Reading a nanobody interface on a PadR-type regulator, one mutation at a time

A tyrosine on a helix sits in the middle of this site, offering a broad aromatic ring with one polar hydroxyl. Around it lie small alanines, a methionine, a second tyrosine and, to one side, a strand carrying positive charge. The target is a PadR N-terminal domain-containing transcription regulator from Candidatus Bathyarchaeota, and the binder is a nanobody. Structures and outcomes alike come from computation; nothing here was measured in an experiment.

Target sequence: MENKFVRQIRRRLVKNFLDTIFLSELKKNQPQSAYALMNLVHRKFGFLISAGTVYALLYSMERKELVKGEISENKRIYRLTKKGKETIDIILKTKEEILQYAKTVF
Starting binder sequence: EVQLVESGGGLVQPGGSLRLSCAASGYTSSIDLMGWYRQAPGKGREFVAAILSGGGTFYADSVKGRFTISRDNSKNTVYLQMNSLRAEDTAVYYCAAEVFASGGRIYWGQGTQVTVSS

Computed backbone of the complex, before any changes:
Amino acid sequence: MENKFVRQIRRRLVKNFLDTIFLSELKKNQPQSAYALMNLVHRKFGFLISAGTVYALLYSMERKELVKGEISENKRIYRLTKKGKETIDIILKTKEEILQYAKTVF
Amino acid sequence: EVQLVESGGGLVQPGGSLRLSCAASGYTSSIDLMGWYRQAPGKGREFVAAILSGGGTFYADSVKGRFTISRDNSKNTVYLQMNSLRAEDTAVYYCAAEVFASGGRIYWGQGTQVTVSS
Repeated sequence: MENKFVRQIRRRLVKNFLDTIFLSELKKNQPQSAYALMNLVHRKFGFLISAGTVYALLYSMERKELVKGEISENKRIYRLTKKGKETIDIILKTKEEILQYAKTVF
Repeated sequence: EVQLVESGGGLVQPGGSLRLSCAASGYTSSIDLMGWYRQAPGKGREFVAAILSGGGTFYADSVKGRFTISRDNSKNTVYLQMNSLRAEDTAVYYCAAEVFASGGRIYWGQGTQVTVSS
């Protein structure tokens, strides 16, 4: 069974990296709606985020020109911009360096 | 099953104001996001403004500072106060409601014409 503190650490990681998680998921499979991204977080990490959190984050990411929203088939869907793709590519490259770092800490 | 009824469109001179209303009915769950899109002749439907049931608001850059969206959750009614209107605001304005319980489907009103002309 998962320890209570490990569960709390997982939630903190997901919450604090939610923008990165969205960029990563869009790179794998785009376009996606806010609803689809919310459900993907639930399926992948086992907790819900509110609709308000998802919309606020996507609005912020669109303002940062990382994603672009449009209407398709009665849903607002999001795609990576060129800047968004470049950003997530850099982050994913750094991911391996961060993982090696974590091994030296504990 | 969600139905949206818009009102308040019309003809107005540049610099004038209009207030749009949209009342939702036929819903069985809360409506998470309500807002407005617009479509000018020959163009695609573009985002104007939206408001969450919790009150957070979002605006297209082209309308920020001139338009104000508000919501009465007890009636599931959304309002768009449009000030300092310009010719480029001329469009059919559509109310939109997004319902997460319905898979994130957006429901649309019939549209109301806003025309800004001298």

Numbering runs sequentially along each chain. The central tyrosine is the target's Y55. In the starting design, the binder's L33 (CDR1), L52 and F58 (CDR2), and E98 and F100 (CDR3) all meet it. Further along CDR3, G103 and I106 reach the target's K75, N74 and R76. This design is the first reference. Each candidate changes the current reference, and replaces it only if it is predicted to be better.

What happens if L33 in CDR1 and L52 in CDR2 lose their greasy side chains together, as L33G+L52N?

Prediction: the modelled interaction gets much weaker, and the reference stays. Both leucines had rested against the target's Y55, with L52 also touching G52. The model finds no reliable placement for the variant, so its new contacts can't be read. A likely reason is the loss of nonpolar surface facing an aromatic ring, but the pair can't be separated.

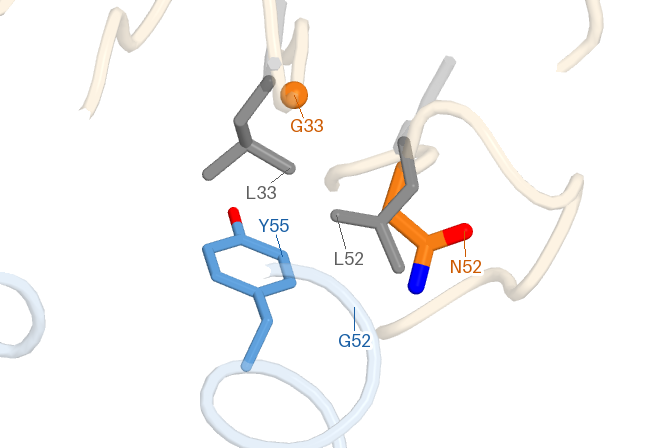
L33G and L52N beside the target's G52 and Y55, with the old side chain in gray, the new one in orange and target residues in blue. The close-ups each come from a single predicted structure, whose polar contacts are dashed; the text follows the consensus of the predictions, so the two can differ.

Near the tip of CDR3, G104 has no side chain and only grazes the target's Y35, N74 and K75. Would a long polar one help, as in G104Q?

Prediction: this candidate is a poorer predicted binder, so G104 stays. Q104 does make new contacts: its side chain hydrogen-bonds to the backbone of the target's Y35 and lies against that residue. E98 also gains a salt bridge with R76. Yet the neighboring G103 loses its backbone hydrogen bond to K75. Perhaps the added bulk disturbs the loop, costing more than the new contacts return.

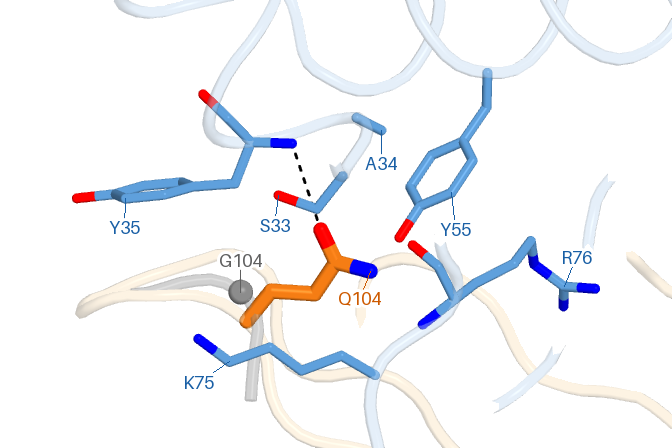
G104Q near the target's Y35, N-terminal neighbors S33 and A34, and Y55, K75 and R76.

Now take two positions without steady target contact: the binder's own Y59, just after CDR2's F58, and V99 in CDR3. What does Y59S+V99M do?

Prediction: the candidate is computed to be favorable, a plain improvement, and both mutations enter the reference. Neither S59 nor M99 gains a steady contact, so the contacts don't explain the result. Nor can the credit be divided between them.

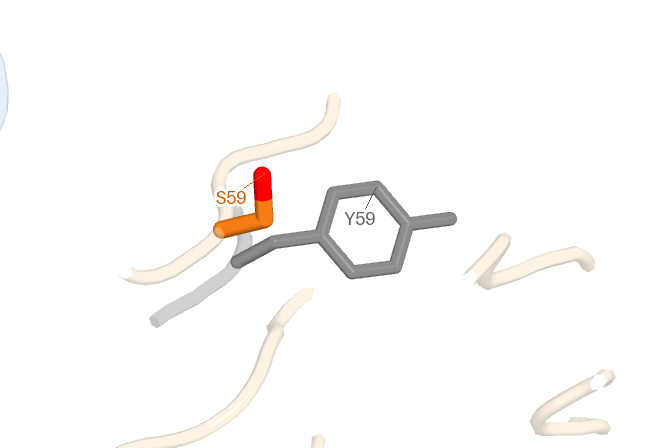
Y59S on the binder, with no target residue close enough to be drawn.

In the updated reference, how does the interface take L33N in CDR1 combined with I106F in CDR3?

Prediction: predicted affinity falls steeply, and neither mutation is kept. L33 had been packed against the target's Y55 and Y59. I106 had covered N74, K75 and R76 while pairing backbone to backbone with N74. No dependable pose emerges for the variant. Asparagine puts a polar group where a nonpolar one had met two aromatic rings, which may contribute, though I106F could matter as much.

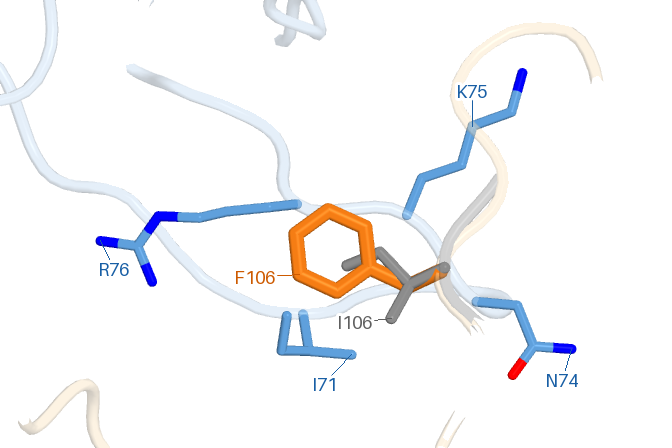
I106F near the target's I71, N74, K75 and R76.

F100 in CDR3 reaches into the helical part of the site, while M34 in CDR1 has no steady target contact. What follows from M34R+F100M?

Prediction: the modelled interaction gets stronger, a plain gain, and both mutations carry forward. M100 keeps the old neighbors A34, Y35, M38, A51 and Y55 and adds V54. Elsewhere, F47 meets R63, L52 meets A56 and F58 meets S60, although E98 loses its hydrogen bond to Y55. A flexible, unbranched side chain may fit this pocket well. R34 still touches nothing steadily, and its share of the gain is unknown.

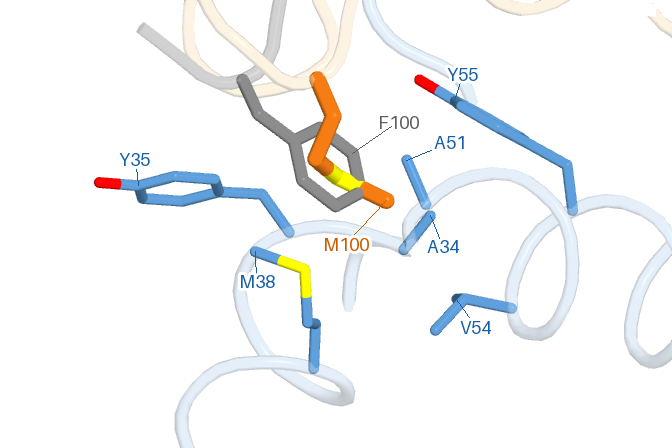
F100M among the target's A34, Y35, M38, A51, V54 and Y55.

Can another nonpolar residue stand in for M100 while CDR2's F58 gains a hydroxyl, as F58Y+M100L?

Prediction: the candidate is predicted to bind much worse, and the reference holds. L100 keeps most of the pocket but no longer touches V54. Y58 keeps A56 and Y59 but drops S60. E98 regains a hydrogen bond to Y55, while F47 loses R63 and L52 loses A56. Leucine's shorter, branched shape may fill the pocket less completely, but this pair doesn't isolate it.

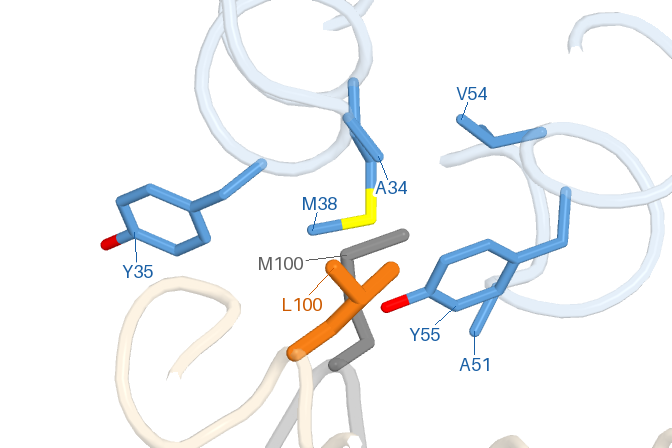
M100L among the target's A34, Y35, M38, A51, V54 and Y55.

What if two CDR3 methionines go back to the starting residues, as M99V+M100F?

Prediction: this is a far poorer predicted binder, and both methionines remain. F100 still covers most of the pocket but loses V54. V99 gives up only the slight brush with Y55 that M99 had. Around them, F47 loses R63 and L52 exchanges A56 for G52. The rigid aromatic ring may suit the pocket less well than methionine here, though the two reversals were made together.

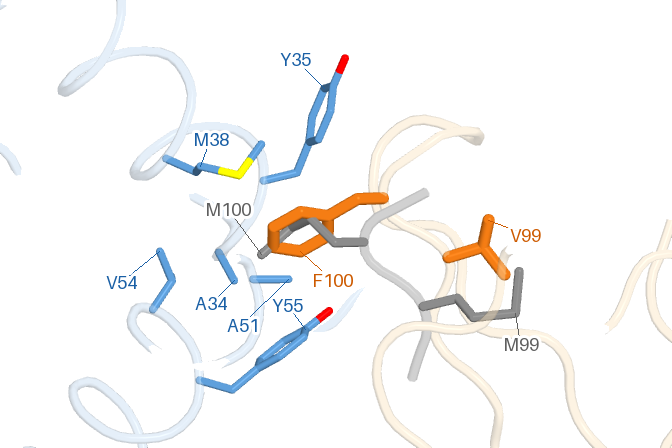
M99V and M100F near the target's A34, Y35, M38, A51, V54 and Y55.

L33 in CDR1 now rests on the target's Y59. What does trimming it slightly do, as L33V?

Prediction: predicted affinity rises plainly, and V33 joins the reference. This mutation stands alone, so the change is its own. V33 touches both Y55 and Y59. Nearby, L52 also reaches Y59, F58 reaches R63 and E98 reaches R76, while F47 loses R63. The smaller side chain may let the surrounding residues settle closer while staying nonpolar against the two rings.

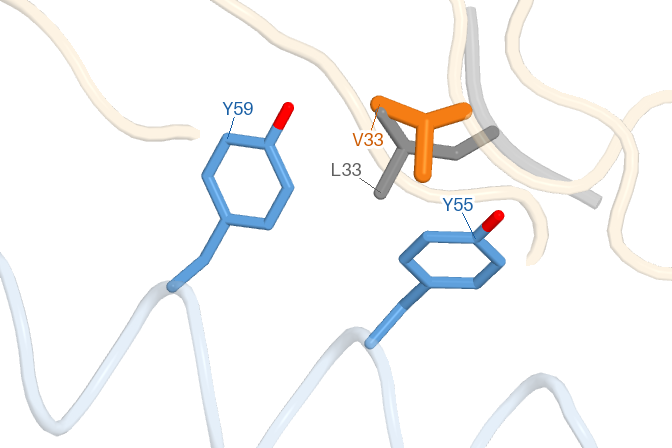
L33V beside the target's Y55 and Y59.

E98 is the acidic residue of CDR3 at this site. What is left if its side chain is removed, as E98G?

Prediction: the modelled interaction gets much weaker, so E98 is retained. In the reference, E98 lies against Y55, Y59 and R76 and hydrogen-bonds to Y59. G98 only grazes Y55. Since nothing else was mutated, the drop belongs to this position. A negative charge close to an arginine, together with a hydrogen bond to a tyrosine, is plausibly what glycine cannot replace.

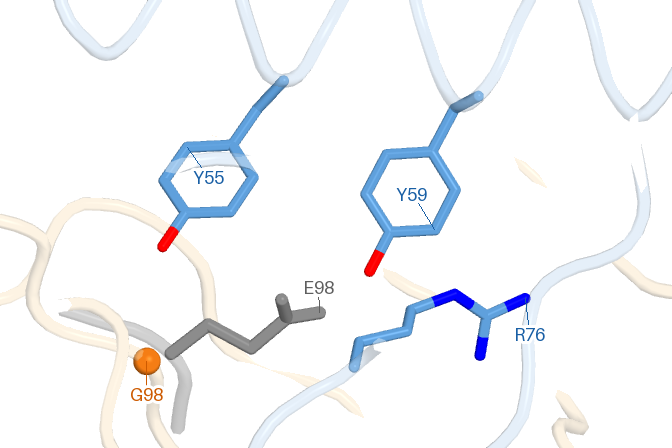
E98G near the target's Y55, Y59 and R76.

Could bulk alone do E98's work, with F58 in CDR2 also losing its ring, as F58L+E98I?

Prediction: the pair is computed to be strongly unfavorable, and the reference is unchanged. I98 still packs against Y55 but loses Y59, R76 and the hydrogen bond. L58 holds A56 and Y59 but not S60 or R63. D61 does form a salt bridge with R63, evidently without rescuing the design. Isoleucine has neither charge nor hydrogen-bonding side chain, a likely part of the cost, though F58L shares the blame.

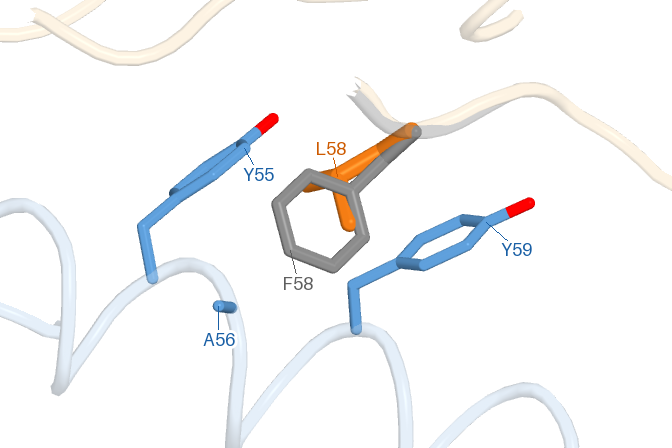
F58L near the target's Y55, A56 and Y59, with the old binder laid onto the new pose.

F58 sits against Y59, S60 and R63. Does adding just a hydroxyl to its ring matter, as F58Y?

Prediction: the candidate is predicted to bind about as well as the reference, which therefore stays with F58. Y58 keeps all three contacts, and the only recorded loss is E98's packing on Y59. With the aromatic ring preserved, the extra hydroxyl appears neither to help nor to hurt noticeably.

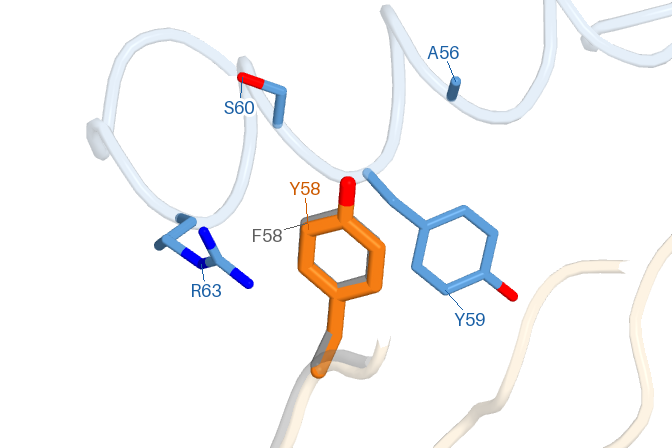
F58Y near the target's A56, Y59, S60 and R63.

What becomes of the interface when CDR1 takes on a negative charge and CDR3 an aromatic ring, as V33E+I106F?

Prediction: predicted affinity drops sharply, and both mutations are discarded. V33 had packed on Y55 and Y59; I106 had covered N74 and K75 and paired with N74 through its backbone. The variant has no trustworthy pose, so its contacts stay unknown. Charge in place of a nonpolar side chain between two aromatic rings is a plausible problem, but I106F may be one too.

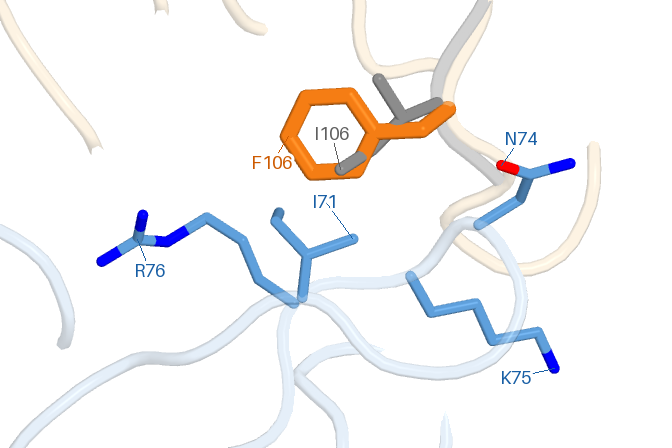
I106F near the target's I71, N74, K75 and R76, with the variant laid onto the earlier design's pose.

Would a rigid proline serve at position 33 if the phenylalanine returned at 100, as V33P+M100F?

Prediction: the candidate is a far poorer predicted binder, and the reference remains. P33 keeps Y55 but loses Y59. F100 keeps Y35, M38, A51 and Y55 but loses A34 and V54. Elsewhere, F58 swaps S60 for A56. Less nonpolar contact at both positions fits the result, without showing which mutation costs more.

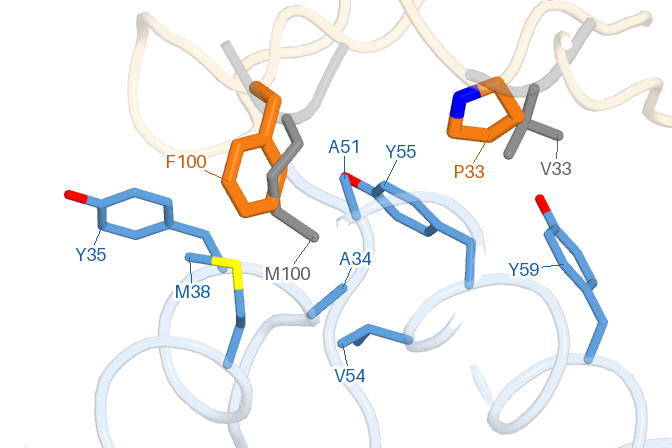
V33P and M100F near the target's A34, Y35, M38, A51, V54, Y55 and Y59.

In CDR3, how do a shorter residue at 100 and an acid at 103 fare together, as M100V+G103E?

Prediction: the modelled interaction weakens greatly, and neither is adopted. V100 loses A34 and V54. E103 gains packing on Y35 and keeps the backbone hydrogen bond to K75, but E98 loses Y59 and R76. Valine may simply be too short to fill the pocket, yet the effect of E103 can't be separated from it.

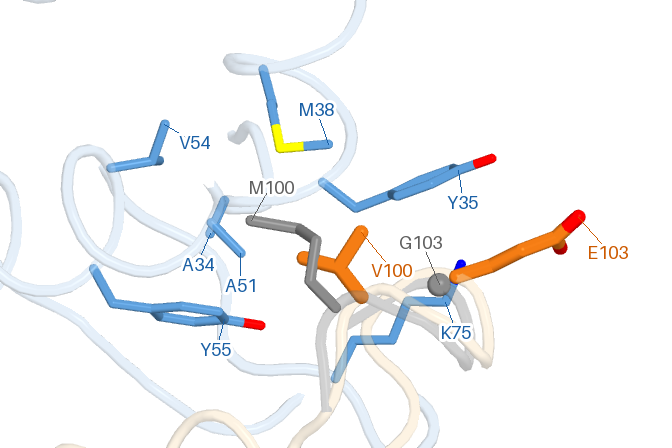
M100V and G103E near the target's A34, Y35, M38, A51, V54, Y55 and K75.

Can the end of CDR3 accept a small hydroxyl and a positive charge, as G104S+I106R?

Prediction: this is computed to be highly unfavorable, so G104 and I106 stay. G104 had only grazed the target, while I106 packed on N74 and K75 and paired with N74's backbone. The variant's position can't be modelled with confidence. An arginine so near the target's K75 and R76 would probably meet like charge, though G104S was tested with it.

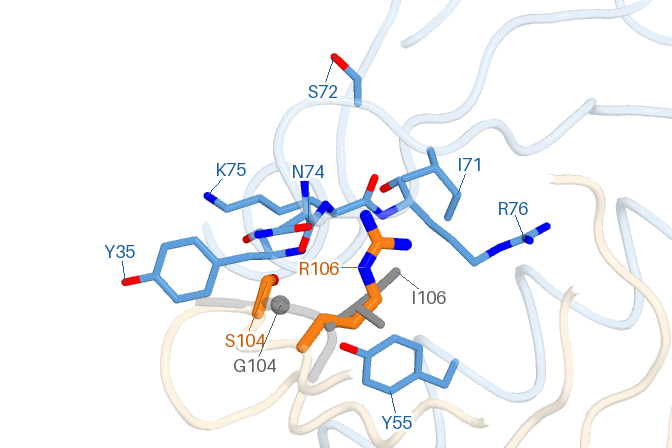
G104S and I106R near the target's Y35, Y55, I71, S72, N74, K75 and R76, with the variant laid onto the earlier design's pose.

What if L52 in CDR2 loses its side chain while G103 in CDR3 gains a small one, as L52G+G103S?

Prediction: the pair is predicted to bind worse, and the reference stands. G52 leaves the target's A56 and Y59 without their leucine contact. S103 adds packing on Y35 and preserves the backbone hydrogen bond to K75. The missing nonpolar side chain at 52 is the more visible loss, though not a proven cause.

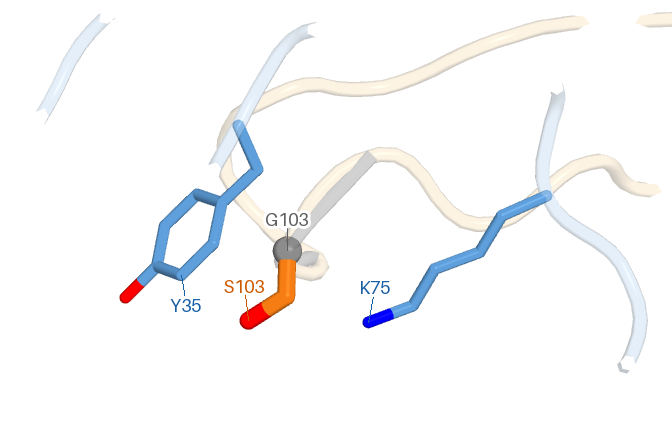
G103S near the target's Y35 and K75.

Does a longer, flexible residue at 52 make up for a shorter one at 100, as L52M+M100V?

Prediction: predicted affinity falls by a large margin, and both changes are dropped. M52 keeps A56 and Y59 and adds Y55. V100, however, loses A34, V54 and Y55, and E98 loses Y59 and R76. The shortfall around V100 looks like the likelier weakness, but that is an inference from contacts.

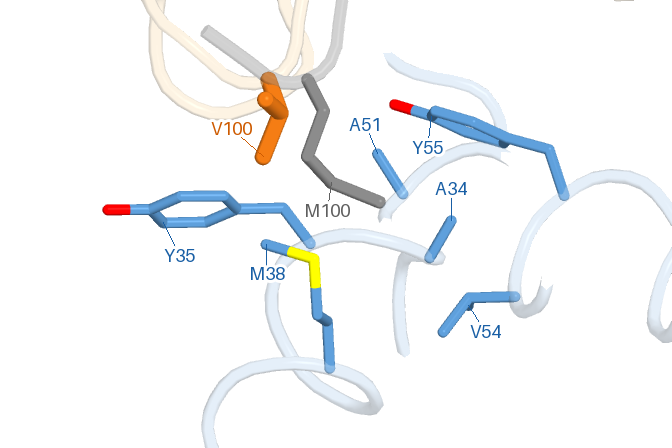
M100V among the target's A34, Y35, M38, A51, V54 and Y55.

I106 uses both backbone and side chain. What does I106S, changed alone, reveal?

Prediction: the candidate is a poorer predicted binder, so I106 is kept. S106 retains the backbone pairing with N74 but loses the packing on N74 and K75. W108 also loses its hydrogen bond to N74. The backbone link alone seems insufficient; a small polar side chain probably covers too little surface.

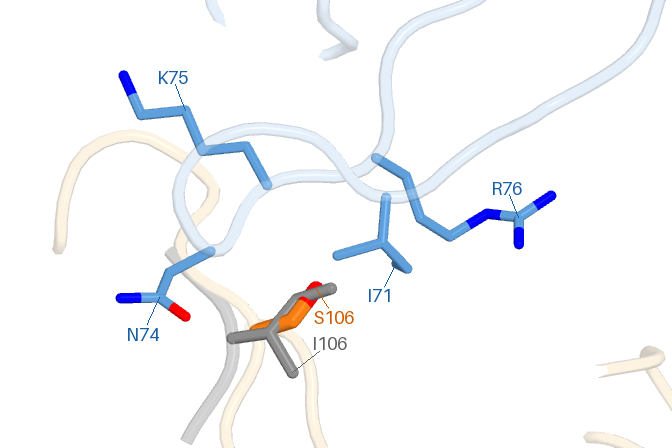
I106S near the target's I71, N74, K75 and R76.

Threonine is close to valine in shape but carries a hydroxyl. How does V33T do alongside F58V, which removes the ring in CDR2?

Prediction: the modelled interaction gets weaker, and the reference is unchanged. T33 keeps Y55 but loses Y59. V58 keeps Y59 but loses S60 and R63. Added polarity at 33 and lost size at 58 could both contribute, and this candidate can't rank them.

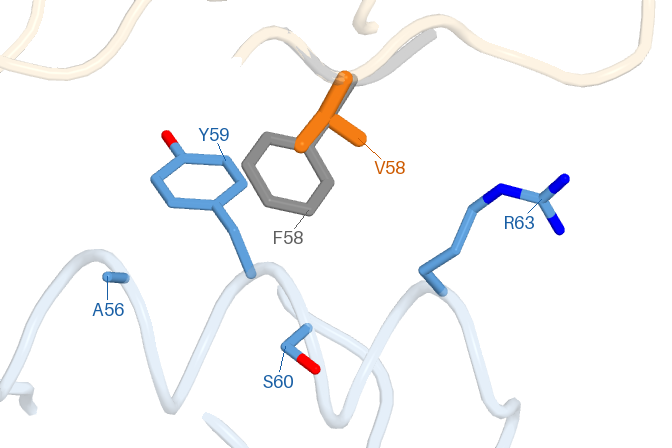
F58V near the target's A56, Y59, S60 and R63.

The last reference is the overall best. It carries L33V, M34R, Y59S, V99M and F100M, and is predicted to bind far better than the starting design.

Final binder sequence: EVQLVESGGGLVQPGGSLRLSCAASGYTSSIDVRGWYRQAPGKGREFVAAILSGGGTFSADSVKGRFTISRDNSKNTVYLQMNSLRAEDTAVYYCAAEMMASGGRIYWGQGTQVTVSS

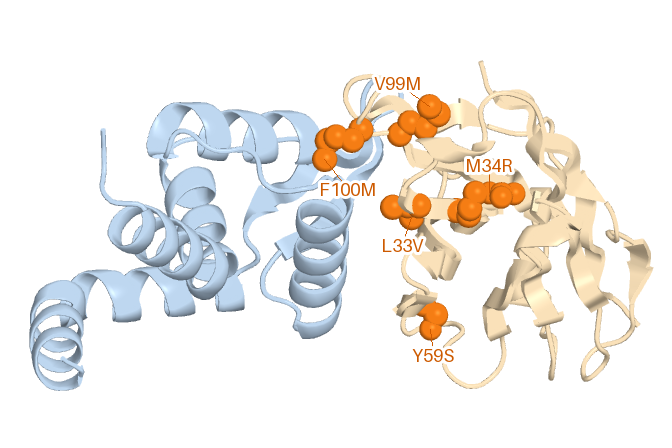
The whole final complex, with the target in pale blue, the binder in pale orange and the side chains that differ from the start shown as orange spheres.

What does this target want from a binder? The predictions favor a nonpolar surface around Y55 and Y59, with one acidic residue among it. At 33, valine is the best choice seen, improving on leucine when changed alone. Glycine, asparagine, glutamate, proline and threonine all appear in weaker candidates, though always with a second mutation. At 100, methionine is favored: it alone touches V54, and leucine, phenylalanine and valine each accompany a large predicted loss, again never alone.

E98 has the clearest support. Removing its side chain is strongly unfavorable by itself, so the advice is to keep an acid near Y55, Y59 and R76. At 58, an aromatic ring is the safe choice: phenylalanine and tyrosine come out about equal, while leucine and valine appear only in losing pairs. At 52, leucine remains the sensible default, but no replacement was tested alone.

Toward N74 and K75, keep isoleucine at 106. Serine alone weakens the prediction, and phenylalanine and arginine appear in much worse pairs. Glycine is best kept at 104, where glutamine alone is unfavorable, and more tentatively at 103. Above all, avoid judging a mutation by one new contact: G104Q gains a hydrogen bond and still loses overall. The benefits of M34R, Y59S and V99M remain unassigned, since each arrived with a partner and none makes a firm contact that would explain it.